The target is the ketopantoate reductase PanE/ApbA from Sulfobacillus thermosulfidooxidans.

Target sequence, possibly a single domain: MRIAVRGAGSIGTIVGAYLSAHGVDVELITRNQAQVDALNQFGARITEAIRTVPVPALPPDHMSGTYDLVLLLTKQLRNREVLTHLLGYLGAQTIVCSLQNGIPEAEVAAIVGPQCVIGGSIEFGATGTKPGVSRLTTSLEHLRQYAFQIGE

Starting minibinder sequence: MSERRIKIKVIVANLIIILINMAGGNEKSFEEQVRSIEELFGDDPEAQELLEKIKAFKSIEDILDYLAELAKA

A model of the two together, with the target as the first chain:
Amino acid sequence: MRIAVRGAGSIGTIVGAYLSAHGVDVELITRNQAQVDALNQFGARITEAIRTVPVPALPPDHMSGTYDLVLLLTKQLRNREVLTHLLGYLGAQTIVCSLQNGIPEAEVAAIVGPQCVIGGSIEFGATGTKPGVSRLTTSLEHLRQYAFQIGE
Amino acid sequence: MSERRIKIKVIVANLIIILINMAGGNEKSFEEQVRSIEELFGDDPEAQELLEKIKAFKSIEDILDYLAELAKA
């Protein structure tokens, strides 16, 4: 299964890092070239966990082929531009998972088609401090409420 | 391309949503989130078999390990 994370902000970097650390075929897609360069050179660094994880990153114009799963984590701004560009990389069985907080699944489905869209709500904070660096603000503490631990 | 592969992709996507929501301190319990996934598939026996394994998970590592297993299929 080939997975794209479209949006390499704090949440996208954390998600990509955990998936990559467990051997999942994932790449981060962002227009932020400084983030691309930092991720490819240094890996993903999550400061609260004192952890560095290799994860491939590329700008959108370096995407190739088709993906099995696309995680849509970009901010609401420019959503039509992002989705229109993604169309070129969606196969017949690609699932687009909309994880943008406050974005209706119907807006995504209007561009990429309703049959391939899954929605989700995201409620934790993560803050990017430098290219390739993300800060977990609440995640480890919140996981204790569910008797779960982030992979260590 | 089999319908099974689509079911696996949907389950993987929902497992990722569960991980993100748990990391963010989501109000919904793990059981509620699994039940929502079960409702997507109804009484589909293949999906129910795959989801039954998730009910026994006790850590984020269990979810990530199973997700990685499904992603290789």

Every structure and binding outcome here is a computed prediction, and nothing has been measured.

## Mutant 1: K28L+L64Q

In the presence of K28L+L64Q, predicted binding is greatly diminished. In the template, the best design so far, the binder's loop residue Lys28 makes a backbone hydrogen bond to the target's Tyr146, and Leu64 in helix 4 rests against the target's Tyr18 and His22. The mutant cannot be placed reliably on the target. A polar glutamine may suit those rings poorly, but the two substitutions are not separated. Neither is kept.

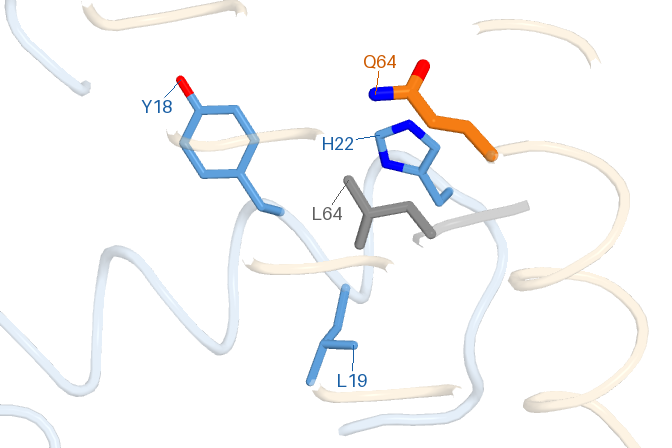
L64Q beside the target's Tyr18, Leu19 and His22, with the old side chain gray, the new one orange and target residues blue. Each close-up shows one of several predicted models, with close polar atoms joined by dashes; the discussion ignores those that don't recur across predictions.

## Mutant 2: K9Y

The K9Y variant is predicted to be a weaker binder than the template. Lys9, in helix 1, lies against the target's Met1, Asp68 and Ile95, forming a salt bridge with Asp68 and a hydrogen bond to the Gln93 backbone. Tyrosine keeps the packing and hydrogen-bonds to Asp68, but loses the charge pairing and the Gln93 bond. The binder shifts, and its Asn21 gains a bond to the target's Glu123 backbone, which apparently does not compensate. Lys9 stays.

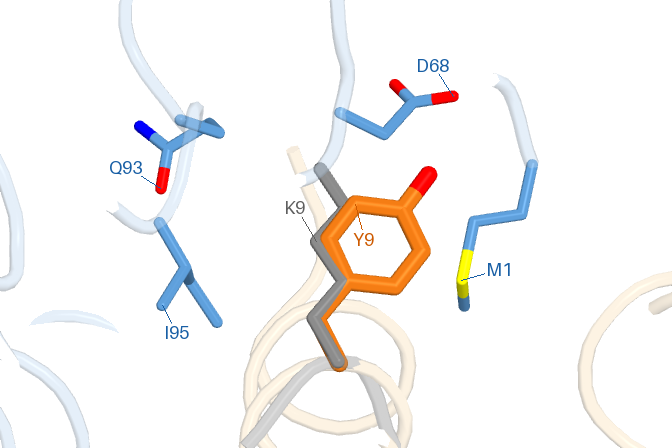
K9Y with the target's Met1, Asp68, Gln93 and Ile95, the old binder overlaid on the new pose.

## Mutant 3: I60T

For I60T, the model expects binding to hold. Ile60 in helix 4 touches the target's Leu143, whereas the smaller, more polar threonine finds no lasting partner. That hydrophobic contact therefore seems to contribute little. The template is unchanged.

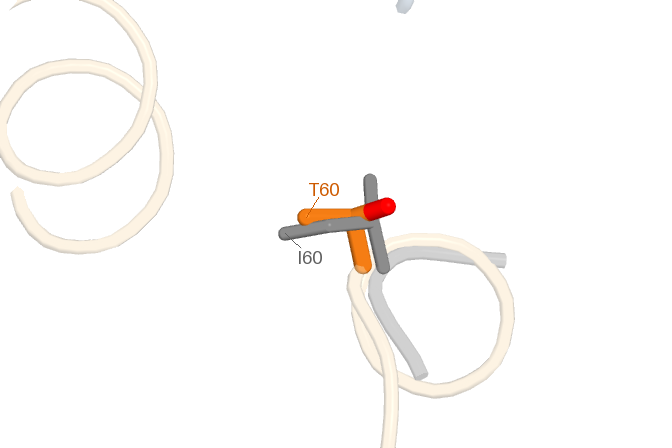
I60T with the old binder overlaid on the new pose and no target residue near enough to draw.

## Mutant 4: A23L

A23L, near the end of helix 1, favors binding in the prediction. Alanine only grazes the target's Thr138, His142 and Leu143, while leucine reaches the rings of its Tyr18 and Phe124. Filling this hydrophobic space probably explains the gain, which comes even though the binder's Ala68 loses its packing against the target's His22. This mutant becomes the template.

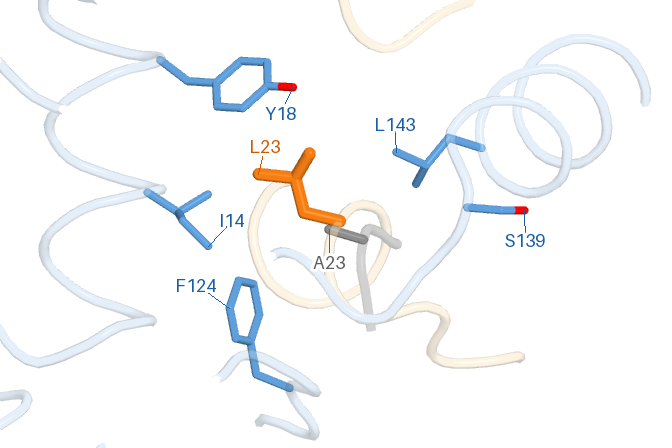
A23L among the target's Ile14, Tyr18, Phe124, Ser139 and Leu143.

## Mutant 5: I60L

In the presence of I60L, modelled binding appears unaffected. The binder gives up the contact between Ile60 and the target's Leu143, and leucine only brushes the target's Tyr18. As with threonine, losing that contact has no evident cost. Ile60 is retained.

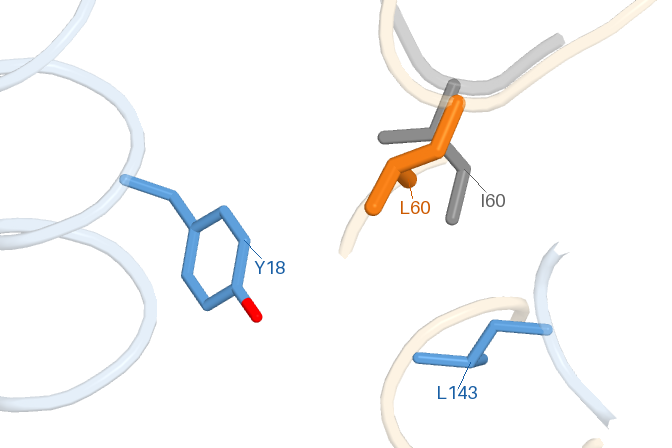
I60L near the target's Tyr18 and Leu143.

## Mutant 6: M22A+E61D

The M22A+E61D variant is computed to bind more strongly than the template. Alanine at binder position 22 in helix 1 still meets the target's Tyr146, as methionine did. In helix 4, the shorter Asp61 loses the hydrogen bond that glutamate made to the target's His22. Elsewhere, the binder's Glu31 comes to rest on the target's Ile150. These contacts do not clearly explain the gain, and neither substitution can be credited alone. Both are carried forward.

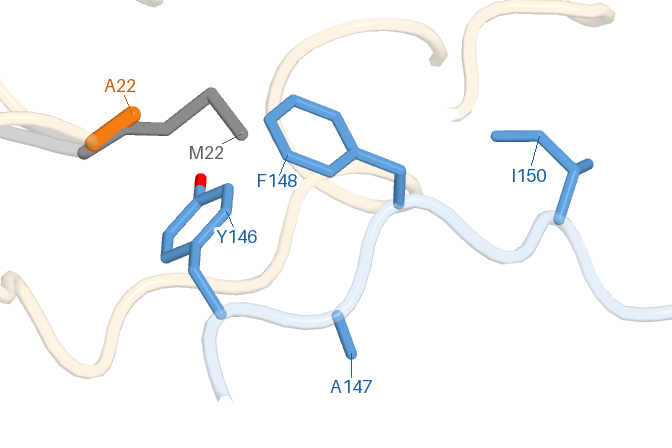
M22A beside the target's Tyr146, Ala147, Phe148 and Ile150.

## Mutant 7: G24M+S59N

For G24M+S59N, the model expects binding to fall. Gly24, at the end of helix 1, makes a backbone hydrogen bond to the target's Thr138; methionine instead lies against its Ile11, Glu123 and Phe124. In a binder loop, Asn59 loses serine's faint contact with the target's Phe148.

The binder's Ala13 and Leu23 also part from the target's Cys97 and Phe124, respectively, and Lys28 loses its backbone bond to the target's Tyr146. These wider losses may outweigh the new packing, though this pair cannot show which substitution causes them. Both are dropped.

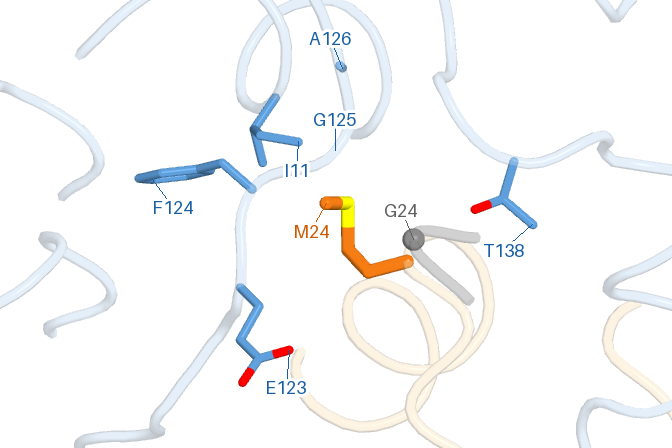
G24M among target residues including Ile11, Glu123, Phe124 and Thr138.

## Mutant 8: M1S+N26S

M1S+N26S is predicted to favor binding. The binder's first residue has no persistent target contact in either form. In the loop after helix 1, Asn26 only skims the target's Ile122, Glu123 and Tyr146, whereas serine sits against Glu123 and hydrogen-bonds to it. The binder's Glu31 loses its contact with the target's Ile150. A small hydroxyl suits an acidic neighbor, so the new bond is a plausible cause, although N26S is not tested alone. The pair enters the template.

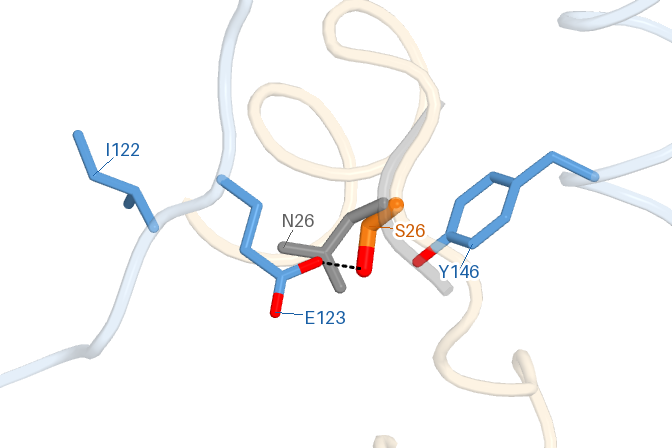
N26S beside the target's Ile122, Glu123 and Tyr146.

## Mutant 9: S59N

In the presence of S59N, predicted binding is about the same. The binder's Ser59 now rests on the target's Phe148, and asparagine trades this for a glancing contact with its Ala147. This tolerance hints that mutant 7 suffered from G24M or from the combination, although the template has since changed. Ser59 stays.

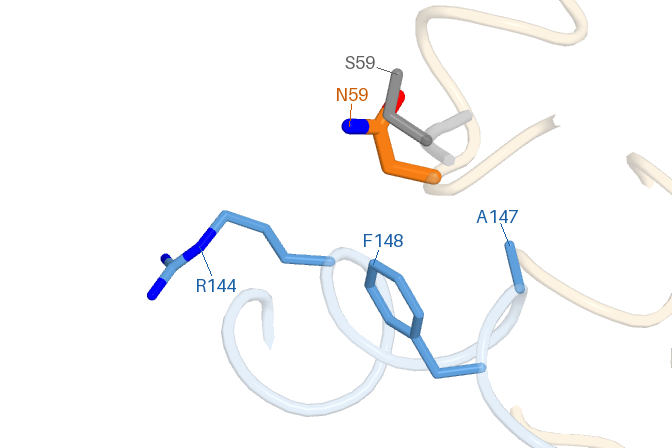
S59N near the target's Arg144, Ala147 and Phe148.

## Mutant 10: A68S

The A68S variant is no different from the template in modelled binding. Ala68 in helix 4 sits at the fringe of the target's His22 and Val24, and serine adds a hydrogen bond to the His22 backbone. The binder's Ser26 and Glu27 also gain backbone bonds to the target's Tyr146. The extra bonds bring no clear benefit, perhaps because they merely replace bonds to water. The substitution is not kept.

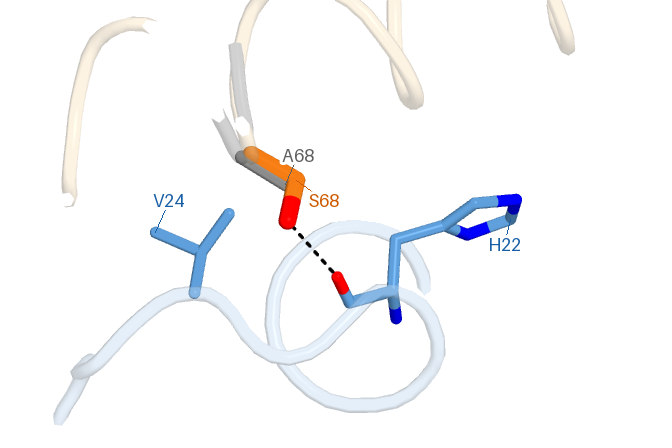
A68S beside the target's His22 and Val24.

## Mutant 11: G24M+I63L

For G24M+I63L, the model expects binding to hold steady. Methionine again forfeits the backbone bond to the target's Thr138, this time touching its Ile11, and the binder's Ile20 loses the target's Phe124. In helix 4, Leu63 reaches the target's Phe148, where isoleucine had no regular contact. The binder's Phe57 and Ile60 join it there, and Glu31 regains the target's Ile150.

This hydrophobic cluster may offset a cost at position 24, but neither substitution is isolated. Methionine is evidently tolerable in some settings. The template stands.

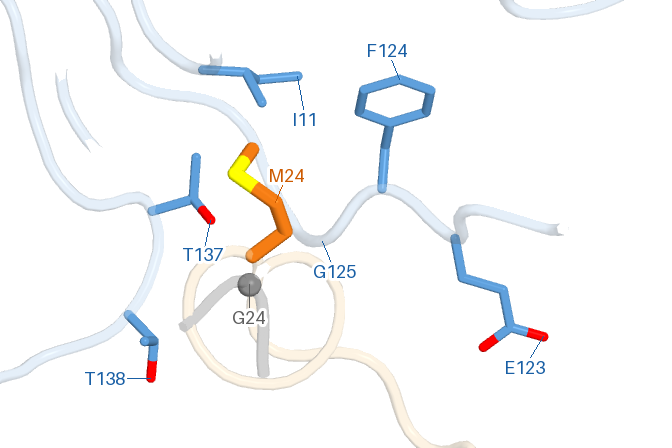
G24M among target residues including Ile11, Phe124, Gly125 and Thr138.

## Mutant 12: S26I+S59W

S26I+S59W, both in binder loops, strongly disfavors binding in the prediction. Isoleucine still touches the target's Glu123 but lacks serine's hydroxyl and loses the hydrogen bond. Tryptophan lies against the target's Arg144 instead of its Phe148. A nonpolar group beside a carboxylate could be costly, as could a bulky ring in place of a small serine, and their shares are unknown. Both serines stay.

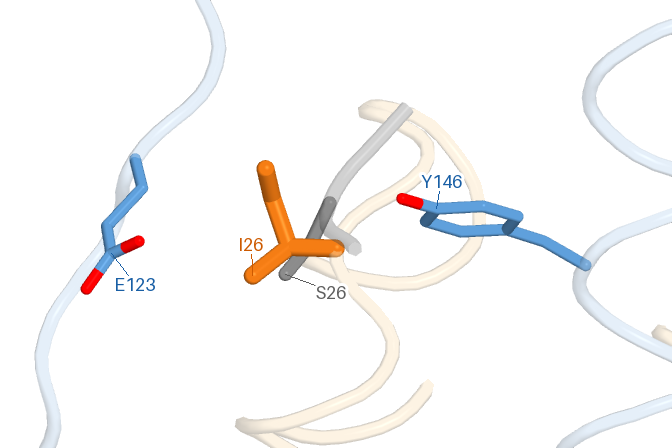
S26I beside the target's Glu123 and Tyr146.

## Mutant 13: G42K

In the presence of G42K, computed binding appears unchanged. Neither glycine nor lysine at this binder loop position engages the target consistently, so the added charge seems to have nothing to act on. Gly42 is retained.

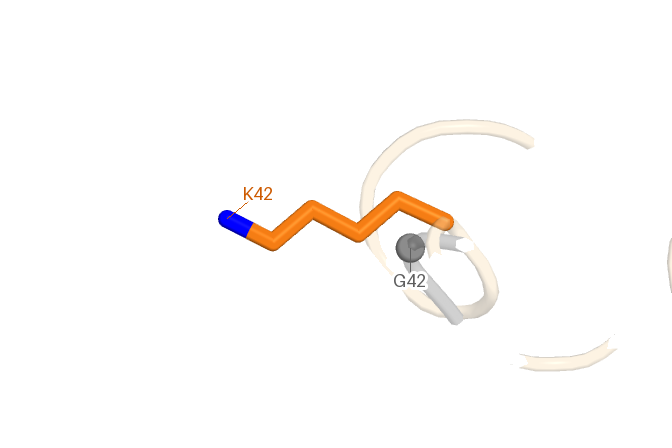
G42K, with no target residue close enough to be drawn.

## Mutant 14: E27G+K72N

The E27G+K72N variant is expected to bind about as well as the template. Binder loop position 27 stays marginal, with glutamate brushing the target's Glu123 and glycine brushing both Glu123 and Tyr146. In helix 4, Asn72 hydrogen-bonds to the backbone of the target's Gly23, where lysine had no stable partner. The binder's Gly24 gains a backbone bond to the target's Gly125, and Ala71 settles against the target's Met1. Added contacts again yield no clear gain, and neither substitution is adopted.

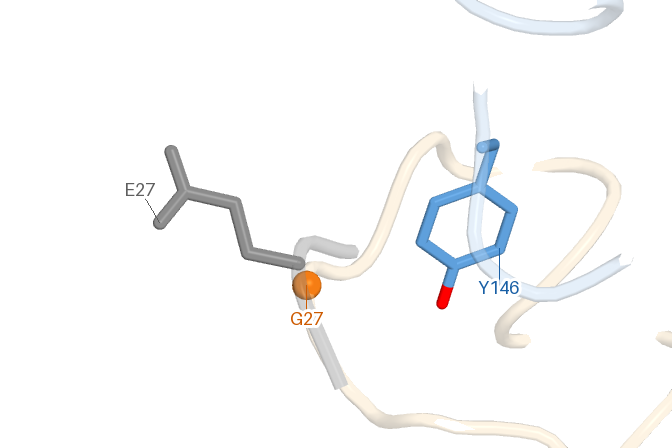
E27G near the target's Tyr146.

## Mutant 15: K9Y+L23S

For K9Y+L23S, the model expects binding to fall sharply. Tyr9 abandons all of lysine's partners, including the target's Asp68, and touches its Ile118 instead. Leu23 had nestled among the target's Tyr18, Phe124 and Leu143, with a backbone bond to Thr138; serine holds none of these. The binder moves, its Ala13 leaving the target's Cys97 and Ile118 and its Ile20 leaving Phe124.

K9Y alone was already unfavorable on the starting design, and the larger drop suggests that removing leucine adds to the damage, loosening helix 1 at both ends. Neither is kept.

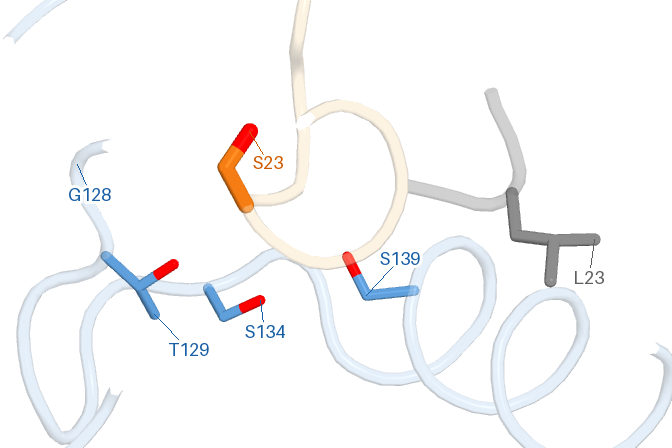
L23S with the target's Gly128, Thr129, Ser134 and Ser139, the old binder overlaid on the new pose.

## Mutant 16: I16D+I17T

I16D+I17T, in the middle of helix 1, heavily disfavors predicted binding. Ile16 normally meets the target's Leu19 and Leu71, and Ile17 covers its Cys97, Leu99 and Gly120. The model finds no trustworthy arrangement for the mutant complex. Burying a carboxylate and a hydroxyl against this nonpolar surface would probably strip them of water with little in return, though their separate effects are unknown. Both isoleucines stay.

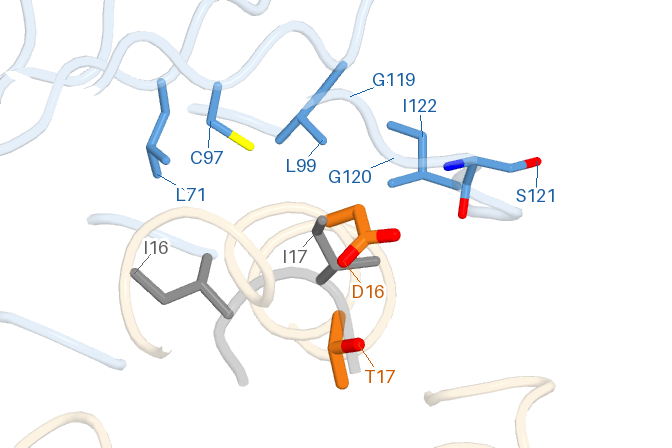
I16D+I17T overlaid on the earlier design's pose, near target residues including Leu71, Cys97, Leu99 and Gly120.

## Mutant 17: E31L+L64S

In the presence of E31L+L64S, modelled binding is diminished. Glu31 in helix 2 touches the target's Gly151 and hydrogen-bonds to its backbone, and leucine does neither. Ser64 still meets the target's Tyr18 and His22, but offers less nonpolar surface than leucine. The binder's Leu19 picks up the target's Tyr18, while Ala13 loses the target's Cys97. As in mutant 1, a polar residue at position 64 accompanies a decline, but the second substitution could also be responsible. The template is retained.

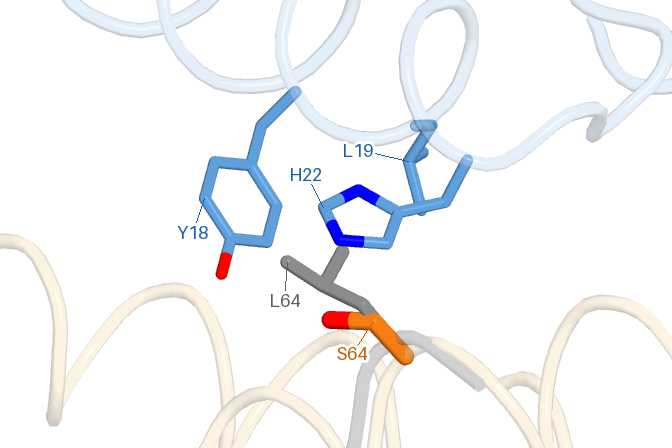
L64S beside the target's Tyr18, Leu19 and His22.

## Mutant 18: I17P+I60L

The I17P+I60L variant is predicted to be a far weaker binder than the template. Pro17 keeps contact with the target's Leu99 and Gly120 but loses Cys97, and Leu60 only grazes the target's Tyr18 and Leu143. The binder's Ala13 loses the target's Ile118, which Val10 picks up, and Ala68 regains the target's His22.

Because I60L alone was neutral on an earlier template, proline is the likelier cause. It lacks the backbone NH that a helix needs and may distort helix 1 at the center of the interface. Both are dropped.

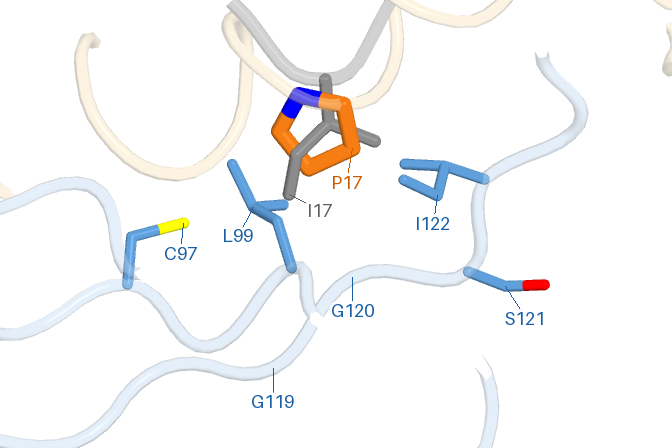
I17P beside target residues including Cys97, Leu99, Gly120 and Ile122.

## The final design

The best design overall is mutant 8, which carries M1S+M22A+A23L+N26S+E61D. It is predicted to bind far better than the starting design, with a confidently modelled interface.

Final sequence: SSERRIKIKVIVANLIIILINALGGSEKSFEEQVRSIEELFGDDPEAQELLEKIKAFKSIDDILDYLAELAKA

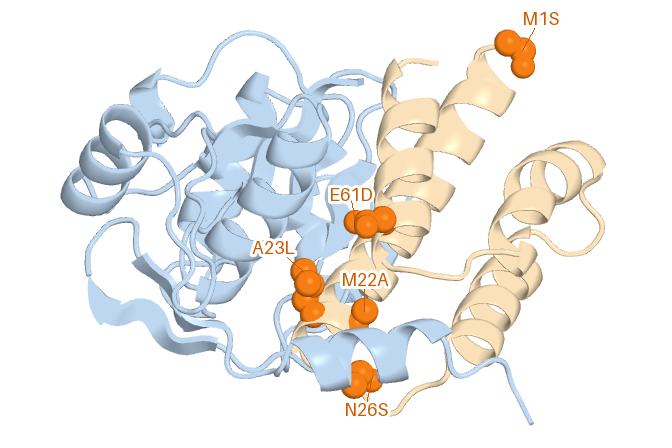
The final complex, with the target pale blue, the binder pale orange and side chains that differ from the start as orange spheres.

## What the target wants

The predictions favor a continuous helix 1 with a hydrophobic face. The binder's Ala13, Ile16, Ile17 and Ile20 cover a surface that includes the target's Val15, Leu19, Leu69, Leu71, Cys97, Leu99, Ile118 and Ile122. At one end, binder position 9 prefers lysine to tyrosine, probably for its salt bridge to the target's Asp68. At the other, position 23 prefers a large aliphatic side chain that reaches the target's Tyr18 and Phe124. A23L is the only gain traced to a single substitution.

Beyond that face, the best model has the binder's Asn21 bonding to the target's backbone at Ser121 and Glu123, and the backbone of binder residues 23 to 25 bonding to the target's Thr138. Alanine suffices at position 22, and methionine brings no advantage over Gly24. On evidence from paired substitutions only, the predictions lean toward serine at 26 beside the target's Glu123, leucine at 64 against its Tyr18 and His22, and keeping Glu31.

The changes to avoid are polar or charged residues at binder positions 16 and 17, proline in mid-helix, loss of Lys9 or Leu23, and bulky nonpolar residues at 26 and 59 together. Positions 27, 42, 60, 68 and 72 tolerate the substitutions tried, but extra hydrogen bonds at the rim do not by themselves improve predicted binding.